A proline with an arginine right beside it marks the binding site on Gll3358, a protein from Gloeobacter. The pair sits on a helix, with a second helix and a stretch of loop nearby, and the binder is a helical miniprotein of 91 residues. All structures and changes in binding described here come from computer prediction, and none has been measured at the bench.

Target sequence (possibly one domain of the protein): MENSADRPDAGRGLCGLKIRGFVEIIERLLDKEAPQPDGEGRRVYEGKPYRVEKGQDQLKVWSQGRLVLELAGDELRTSHLTPRDLLEIGRIEARLKREQ

Starting binder: SLEERRAERLVERLIRPVIEAQENPEAVDEALRLGEEVATSPEARKVLASLLRKYQPYLTFASYEFIAYQVRAYSGDEELAQQIMEIAAQQ

Computed backbone of the complex, before any changes:
């Protein structure tokens, strides 16, 4: 059991995998690809491998239709991120660096 | 030594597909496999930090997180995993 929900100030999804880098890259992706909210107040990116929705107080990330990350405010509600996701988000990070 | 040179070659074999995976999803499976192999090799772990520092211009932060994760998962070497993330933070 690597869920760190039992440690109040441990941050998000701390099963030995720090998701802070993942979340930062996802937010940079949204800032570039969906800088303005839609008609429902959400910023949405639909791409590969992830679909991302960010509202005022929540972030959801899907991979191939499966929810793999959900933050509600600062609370991590769901994390199914794997080492593959770190390689995948690394590709997004590299793309963002190239397009600066 | 021969053993050190072999370990360095194994780490470099991991770094190549990790870099390639940053552009080409077809390299992901190989990176996963070699990540496990490096993480389970004590000799590879001994040279891992120096080589990750050498290749720093080519690696994303998330790639470092991947390698640190594999080290933690397959070896339990928390100190090395922390060292890897310190290298990543110097980008």
């Amino acid at each position: 059991m690597e869920n760190s929900a039992d440690r109040p100030d441990a941050g998000r999804g701390l099963c030995g995998l720090k998701i802070r880098g993942f979340v930062e890259i996802i937010e940079r992706l949204l800032d570039k690809e969906a800088p303005q909210p839609d008609g429902e107040g959400r910023r949405v990116y639909e791409g590969k491998p992830y679909r991302v929705e960010k509202g005022q107080d929540q972030l959801k990330v899907w991979s191939q239709g499966r929810l793999v990350l959900e933050l509600a405010g600062d609370e991590l509600r769901t994390s199914h991120l794997t080492p593959r996701d770190l390689l995948e988000i690394g590709r997004i990070e590299a793309r963002l660096k190239r397009e600066q | 030594s021969l053993e050190e040179r072999r370990a360095e070659r194994l780490v470099e074999r991991l770094i190549r597909p990790v870099i390639e995976a940053q552009e080409n999803p077809e390299a992901v499976d190989e990176a996963l496999r070699l990540g496990e192999e490096v993480a389970t090799s004590p000799e590879a772990r001994k040279v891992l930090a120096s080589l990750l520092r050498k290749y720093q211009p080519y690696l994303t932060f998330a790639s470092y997180e991947f390698i640190a994760y594999q080290v933690r998962a397959y070896s339990g070497d928390e100190e090395l995993a922390q060292q890897i993330m310190e290298i990543a933070a110097q980008q």

At the outset, binder helix 2 lies against target P83, R84 and L87, helix 1 reaches target R91 and R98, and helix 4 spans target L17, G21, P83, L86, I89 and E93. Each round makes its substitutions on the parent, the best design so far, and is compared with it.

Round 1. What does L32Y/Q82I do to the starting binder?

Prediction: The pair ranks far worse and is dropped. L32, on helix 2, rests against target P83, R84 and L87, while Q82, on helix 5, has no lasting contact. The variant cannot be placed reliably on the target. Tyrosine may be too bulky here, but the two substitutions cannot be separated.

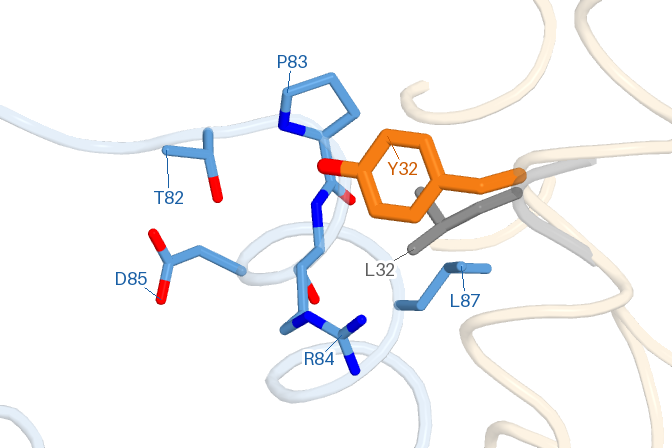
L32Y is overlaid on the parent's pose near target P83, R84 and L87, with the old side chain gray, the new one orange and target residues blue. Each close-up shows one of several predicted models, with close polar atoms joined by dashes; the text follows the consensus of the predictions, so the two can differ.

Round 2. How does Q22E, on helix 1, fare?

Prediction: It is predicted to be very harmful, so the parent stays. Q22 only grazes target G90, R91, A94 and R98. An acid might seem suited to the two arginines, yet no dependable binding arrangement emerges, and such light contacts do not explain why.

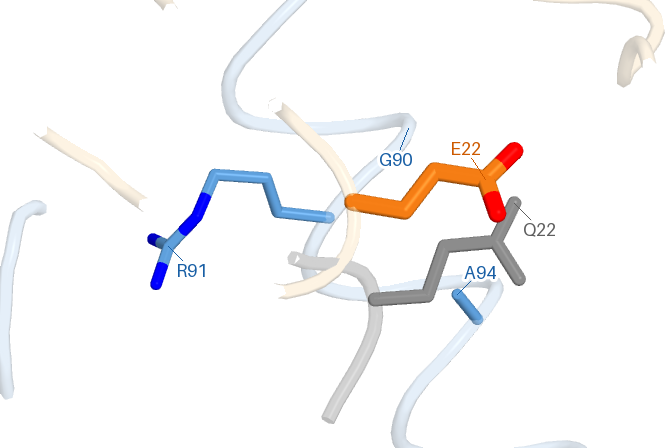
Q22E is shown with target G90, R91 and A94.

Round 3. What happens with Q22E/E65M?

Prediction: Predicted affinity rises, and this becomes the parent. E22 grazes the same residues as Q22. On helix 4, E65 lay against target L86, whereas M65 meets target K18 and F22. Binder F61 also gains target F22, while binder V28 loses target L87. Only E65M separates this design from round 2, so methionine makes the difference, probably because a flexible, nonpolar chain suits this greasy patch better than an acid.

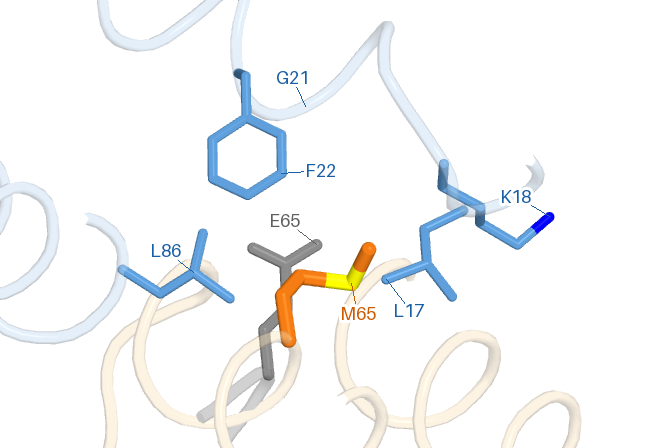
E65M is shown with target K18, F22 and L86.

Round 4. What is the effect of L32F/E86A?

Prediction: The predicted effect is strongly negative, and neither substitution is kept. L32 covers target P83, R84 and L87, and E86, on helix 5, just brushes target K18. The variant's placement is uncertain. A ring at binder position 32 is again a suspect, though again it comes with a second change.

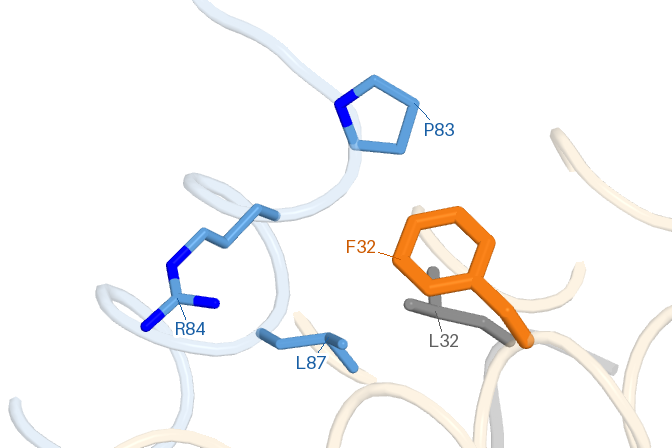
L32F is shown with target P83, R84 and L87.

Round 5. How does M65R compare with the parent?

Prediction: It ranks much worse, and methionine stays. M65 sits against target K18 and F22, and with arginine no convincing complex forms. A positive charge beside a lysine and an aromatic ring is a plausible cause, consistent with methionine also outranking glutamate.

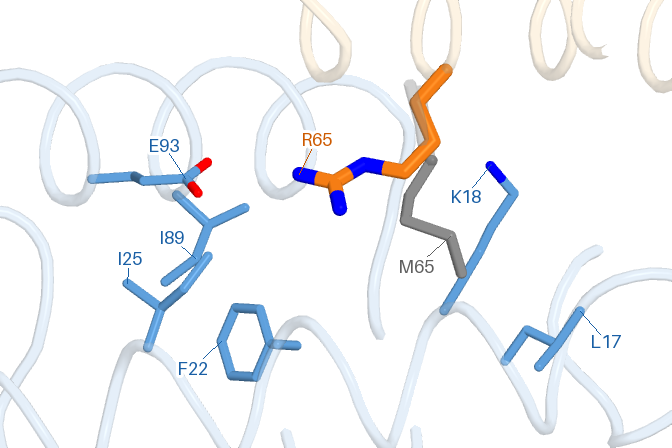
M65R is shown with target K18, F22 and I25.

Round 6. What follows from Y69H, on helix 4?

Prediction: It is predicted to be harmless but no real help, so the parent is unchanged. Histidine leans on target P83 and L86 just as tyrosine does, although binder L32 loses touch with target R84. The smaller polar ring apparently does much the same job.

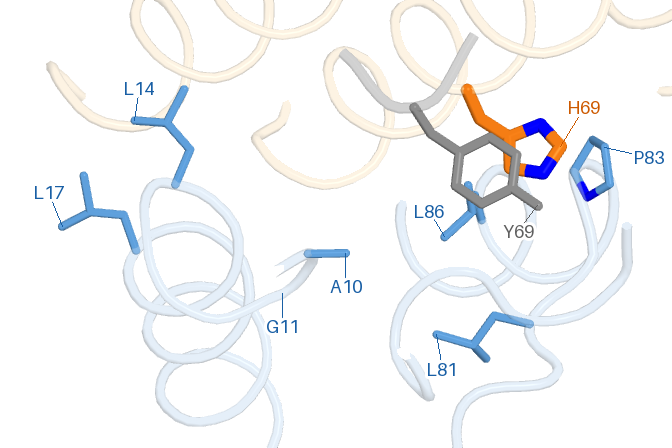
Y69H is shown with target L14, L81, P83 and L86.

Round 7. Where does L32N/L59I rank?

Prediction: It ranks worse and is set aside. N32 only skims target P83, giving up leucine's contacts with R84 and L87. In the binder loop before helix 4, I59 loses the faint contact L59 had with target K97. Binder V28 regains target L87, but binder A21 loses its backbone hydrogen bond to target R91. Asparagine may be too short, though either substitution could be responsible.

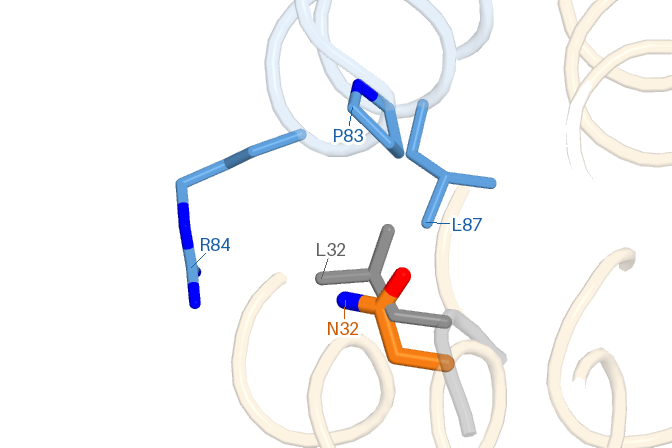
L32N is shown with target P83, R84 and L87.

Round 8. What does L32Q do?

Prediction: It is predicted to improve binding and is carried forward. Glutamine trades leucine's packing on target P83, R84 and L87 for a hydrogen bond to R84. Binder V28, F61 and M65 gain target L87, I19 and L86 respectively, while binder M65 and M85 lose target K18. One carbon longer than asparagine, glutamine seems to have the reach to bring a neutral amide to the arginine.

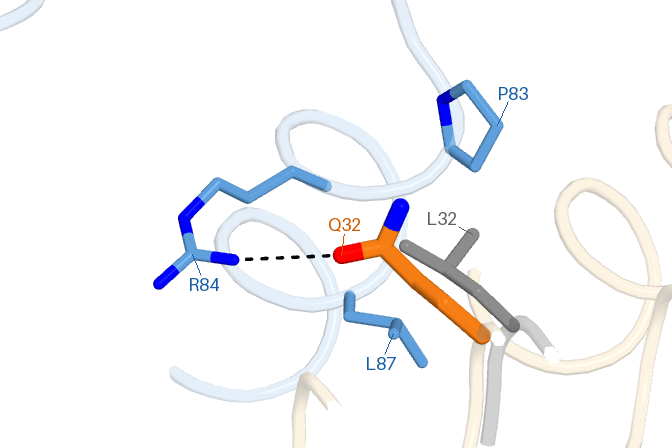
L32Q is shown with target P83, R84 and L87.

Round 9. How does E86Y, on helix 5, turn out?

Prediction: Predicted affinity falls sharply, and E86 is retained. The glutamate makes only glancing contact with target K18, and tyrosine has no consistent partner. An attraction to the lysine may be lost, but the contacts do not account for so large a drop.

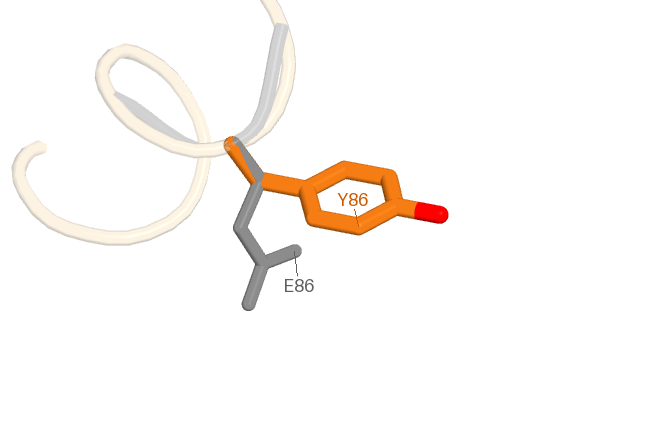
E86Y is shown with the old binder overlaid on the new pose and no target residue close enough to draw.

Round 10. What comes of T60Y, in the loop before helix 4?

Prediction: It is predicted to impair binding severely and is discarded. T60 nestles against target E93, and the tyrosine variant has no trustworthy pose. A large ring may not fit where this loop approaches the target helix.

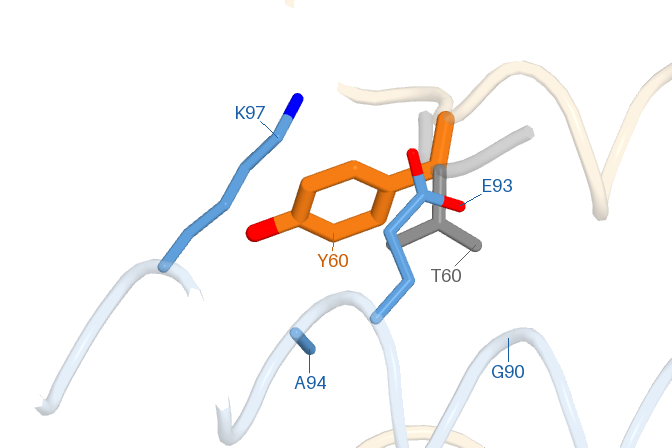
T60Y is shown with target G90, E93, A94 and K97.

Round 11. How does D29Y, on helix 2, affect the design?

Prediction: The design ranks far worse, so aspartate stays. D29 forms a salt bridge with target R84, which neutral tyrosine cannot reproduce, and the variant's position on the target is unresolved. The charge pair probably helps anchor this helix.

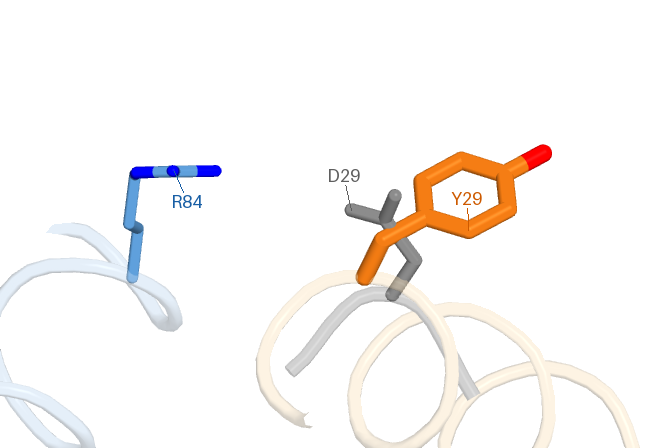
D29Y is shown with target R84.

Round 12. What is the result of F61Y/Q82L?

Prediction: Together they are predicted to be highly harmful, and both are dropped. F61, on helix 4, fits against target I19, G21, F22 and I25 and makes a backbone hydrogen bond to target E93. Binder Q82 now touches target L17. No reliable complex is found. A hydroxyl may be unwelcome in the nonpolar pocket, but Q82L could also contribute.

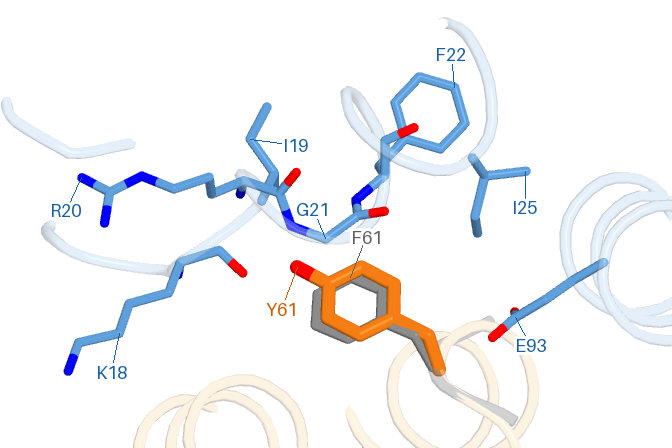
F61Y is overlaid on the parent's pose near target I19, G21, F22 and I25.

Round 13. What happens with F66V, on helix 4?

Prediction: The predicted effect is heavily negative, and the parent stands. F66 spans target P83, L86 and L87, while the valine variant lacks a credible pose. Valine is nonpolar too, but is probably too small to cover this patch and is less favorable in a helix.

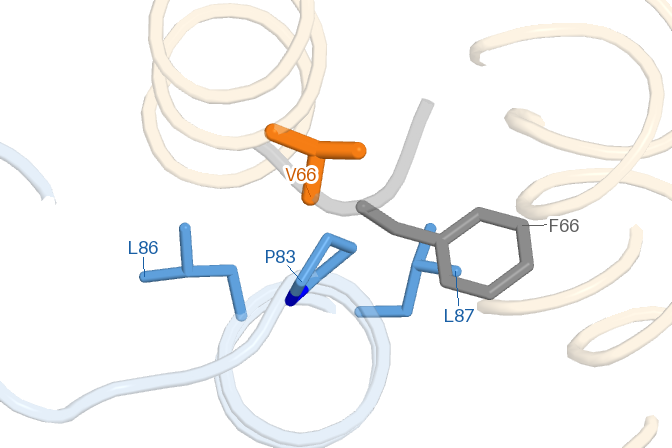
F66V is shown with target P83, L86 and L87.

Round 14. How does E23R/M65A fare?

Prediction: It ranks well below the parent and is not kept. On helix 1, the salt bridge from E23 to target R98 gives way to an arginine that merely brushes R91 and R98. A65 still touches target F22 but loses methionine's contact with L86. Both the reversed charge and the shorter chain could be costly, and their shares are unknown.

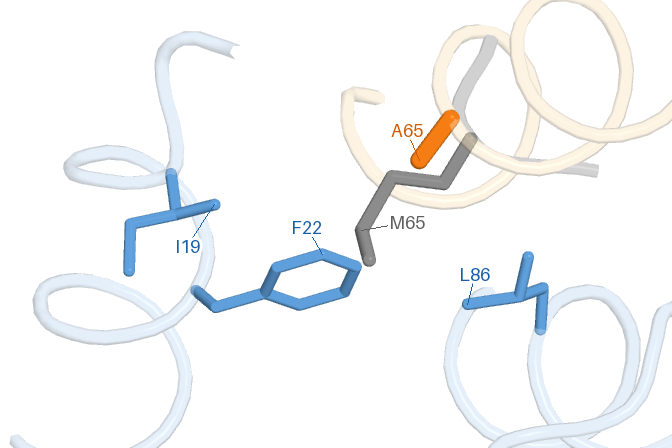
M65A is shown with target I19, F22 and L86.

Round 15. What does Q32F do?

Prediction: Predicted affinity falls steeply, so glutamine remains. Phenylalanine cannot make the hydrogen bond to target R84, and the variant cannot be positioned with confidence. Since leucine is tolerated without that bond, the ring's bulk is a likely problem, as suspected in rounds 1 and 4.

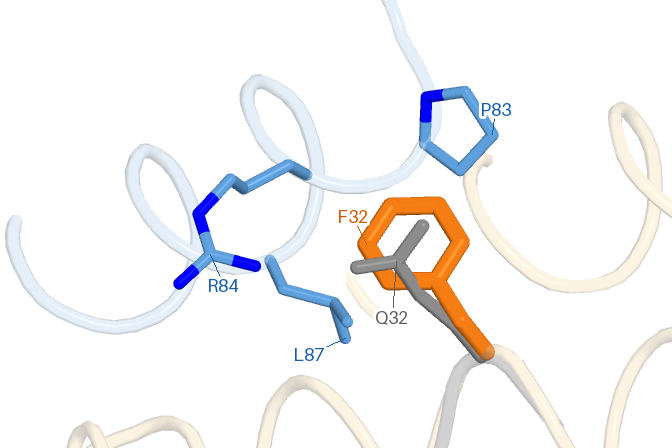
Q32F is overlaid on the parent's pose near target P83, R84 and L87.

Round 16. Where does Q32R/M85E rank?

Prediction: It ranks far worse and is discarded. R32 replaces the hydrogen bond to target R84 with a nearby like charge. On helix 5, E85 exchanges methionine's contact with target L17 for packing and a salt bridge with K18. Binder T60 gains target A94 and binder F61 shifts from target I19 to K18, while binder Q70 and R72 lose target P83 and L17 respectively. Repulsion and lost packing may outweigh the new salt bridge, but neither substitution is tested alone.

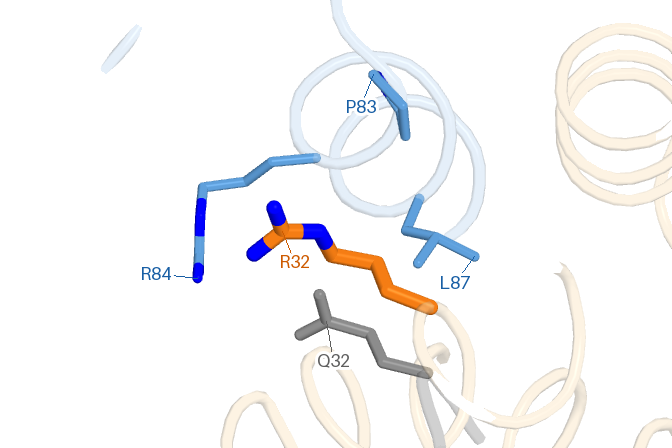
Q32R is shown with target P83, R84 and L87.

Round 17. What is the effect of Y69F?

Prediction: It is predicted to impair binding greatly, and the parent is kept. Phenylalanine preserves tyrosine's contacts with target P83 and L86 and adds G13 and L14, so lost packing is not the explanation. Given the result with histidine, this position may need a polar group.

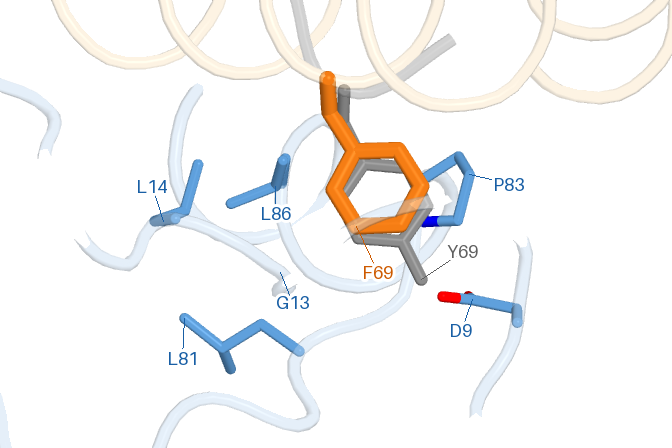
Y69F is shown with target G13, L14, P83 and L86.

Round 18. How does Y69Q compare with the parent?

Prediction: It is predicted to be helpful and becomes the parent. Glutamine gives up target P83, keeps L86, adds G13 and L14, and hydrogen-bonds to the backbone of target L81. Binder Q32, M65 and A81 gain target P83, L14 and L17 respectively. Phenylalanine also reaches G13 and L14, so the advantage probably lies in the amide's bond to the backbone.

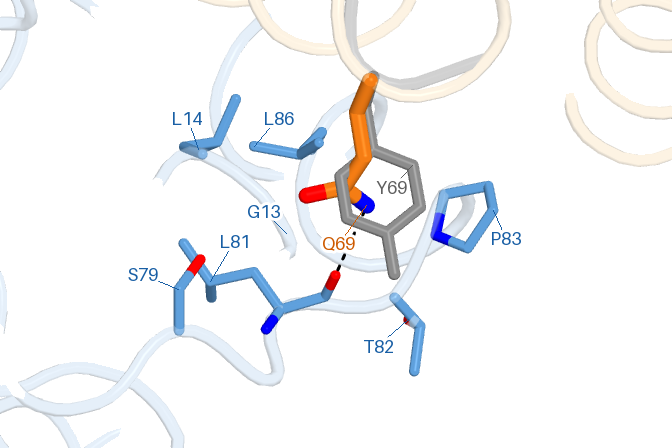
Y69Q is shown near target G13, L14, L81 and L86, with the old binder overlaid on the new pose.

Round 19. What follows from F61R?

Prediction: The design ranks much worse, and F61 stays. Its ring lies among target I19, G21, F22 and I25, and with arginine there is no dependable pose. Burying a charge there is likely to be expensive, even with target E93 nearby.

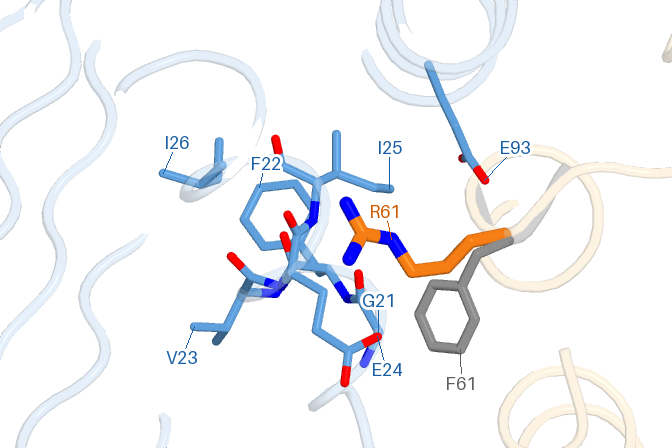
F61R is overlaid on the parent's pose near target G21, F22, I25 and E93.

The best design overall is that of round 18, carrying Q22E/L32Q/E65M/Y69Q. It ranks far better than the start, and its interface is predicted with confidence.

Final binder: SLEERRAERLVERLIRPVIEAEENPEAVDEAQRLGEEVATSPEARKVLASLLRKYQPYLTFASYMFIAQQVRAYSGDEELAQQIMEIAAQQ

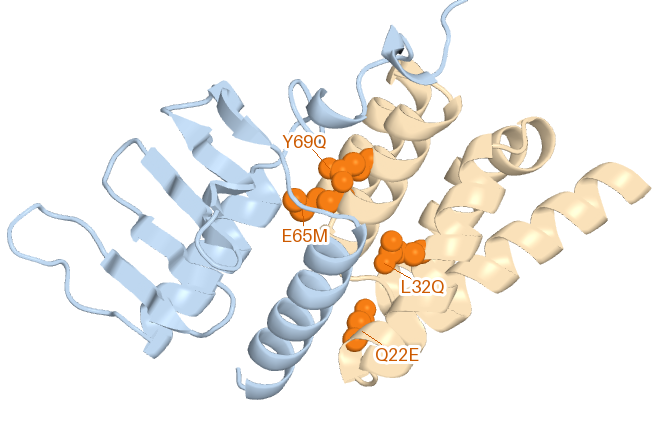
The final complex shows the target in pale blue, the binder in pale orange and the side chains that differ from the start as orange spheres.

What does this target want from a binder? The predictions favor a nonpolar core on helix 4: F61 against target I19, G21, F22 and I25, M65 against target L14, F22 and L86, and F66 across target P83, L86 and L87. Around it they favor glutamine at binder position 69, bonded to the target L81 backbone, and at position 32, which in the final model rests on target P83 rather than bonding to R84.

At the edges, the modelled interface pairs acids with arginines: binder D29 with target R84, E23 with R98 and E78 with R12, although only D29 is tested alone. Binder R72 hydrogen-bonds to the backbone of target G13 and C15, and binder A81, Q82 and M85 gather around target L17.

The predictions argue against rings at binder positions 29, 32 and 60, charge at 61 or 65, a small side chain at 66, a wholly nonpolar ring at 69, and tyrosine in place of E86. Positive charges facing the target's arginines also look unfavorable, though that evidence comes from paired substitutions.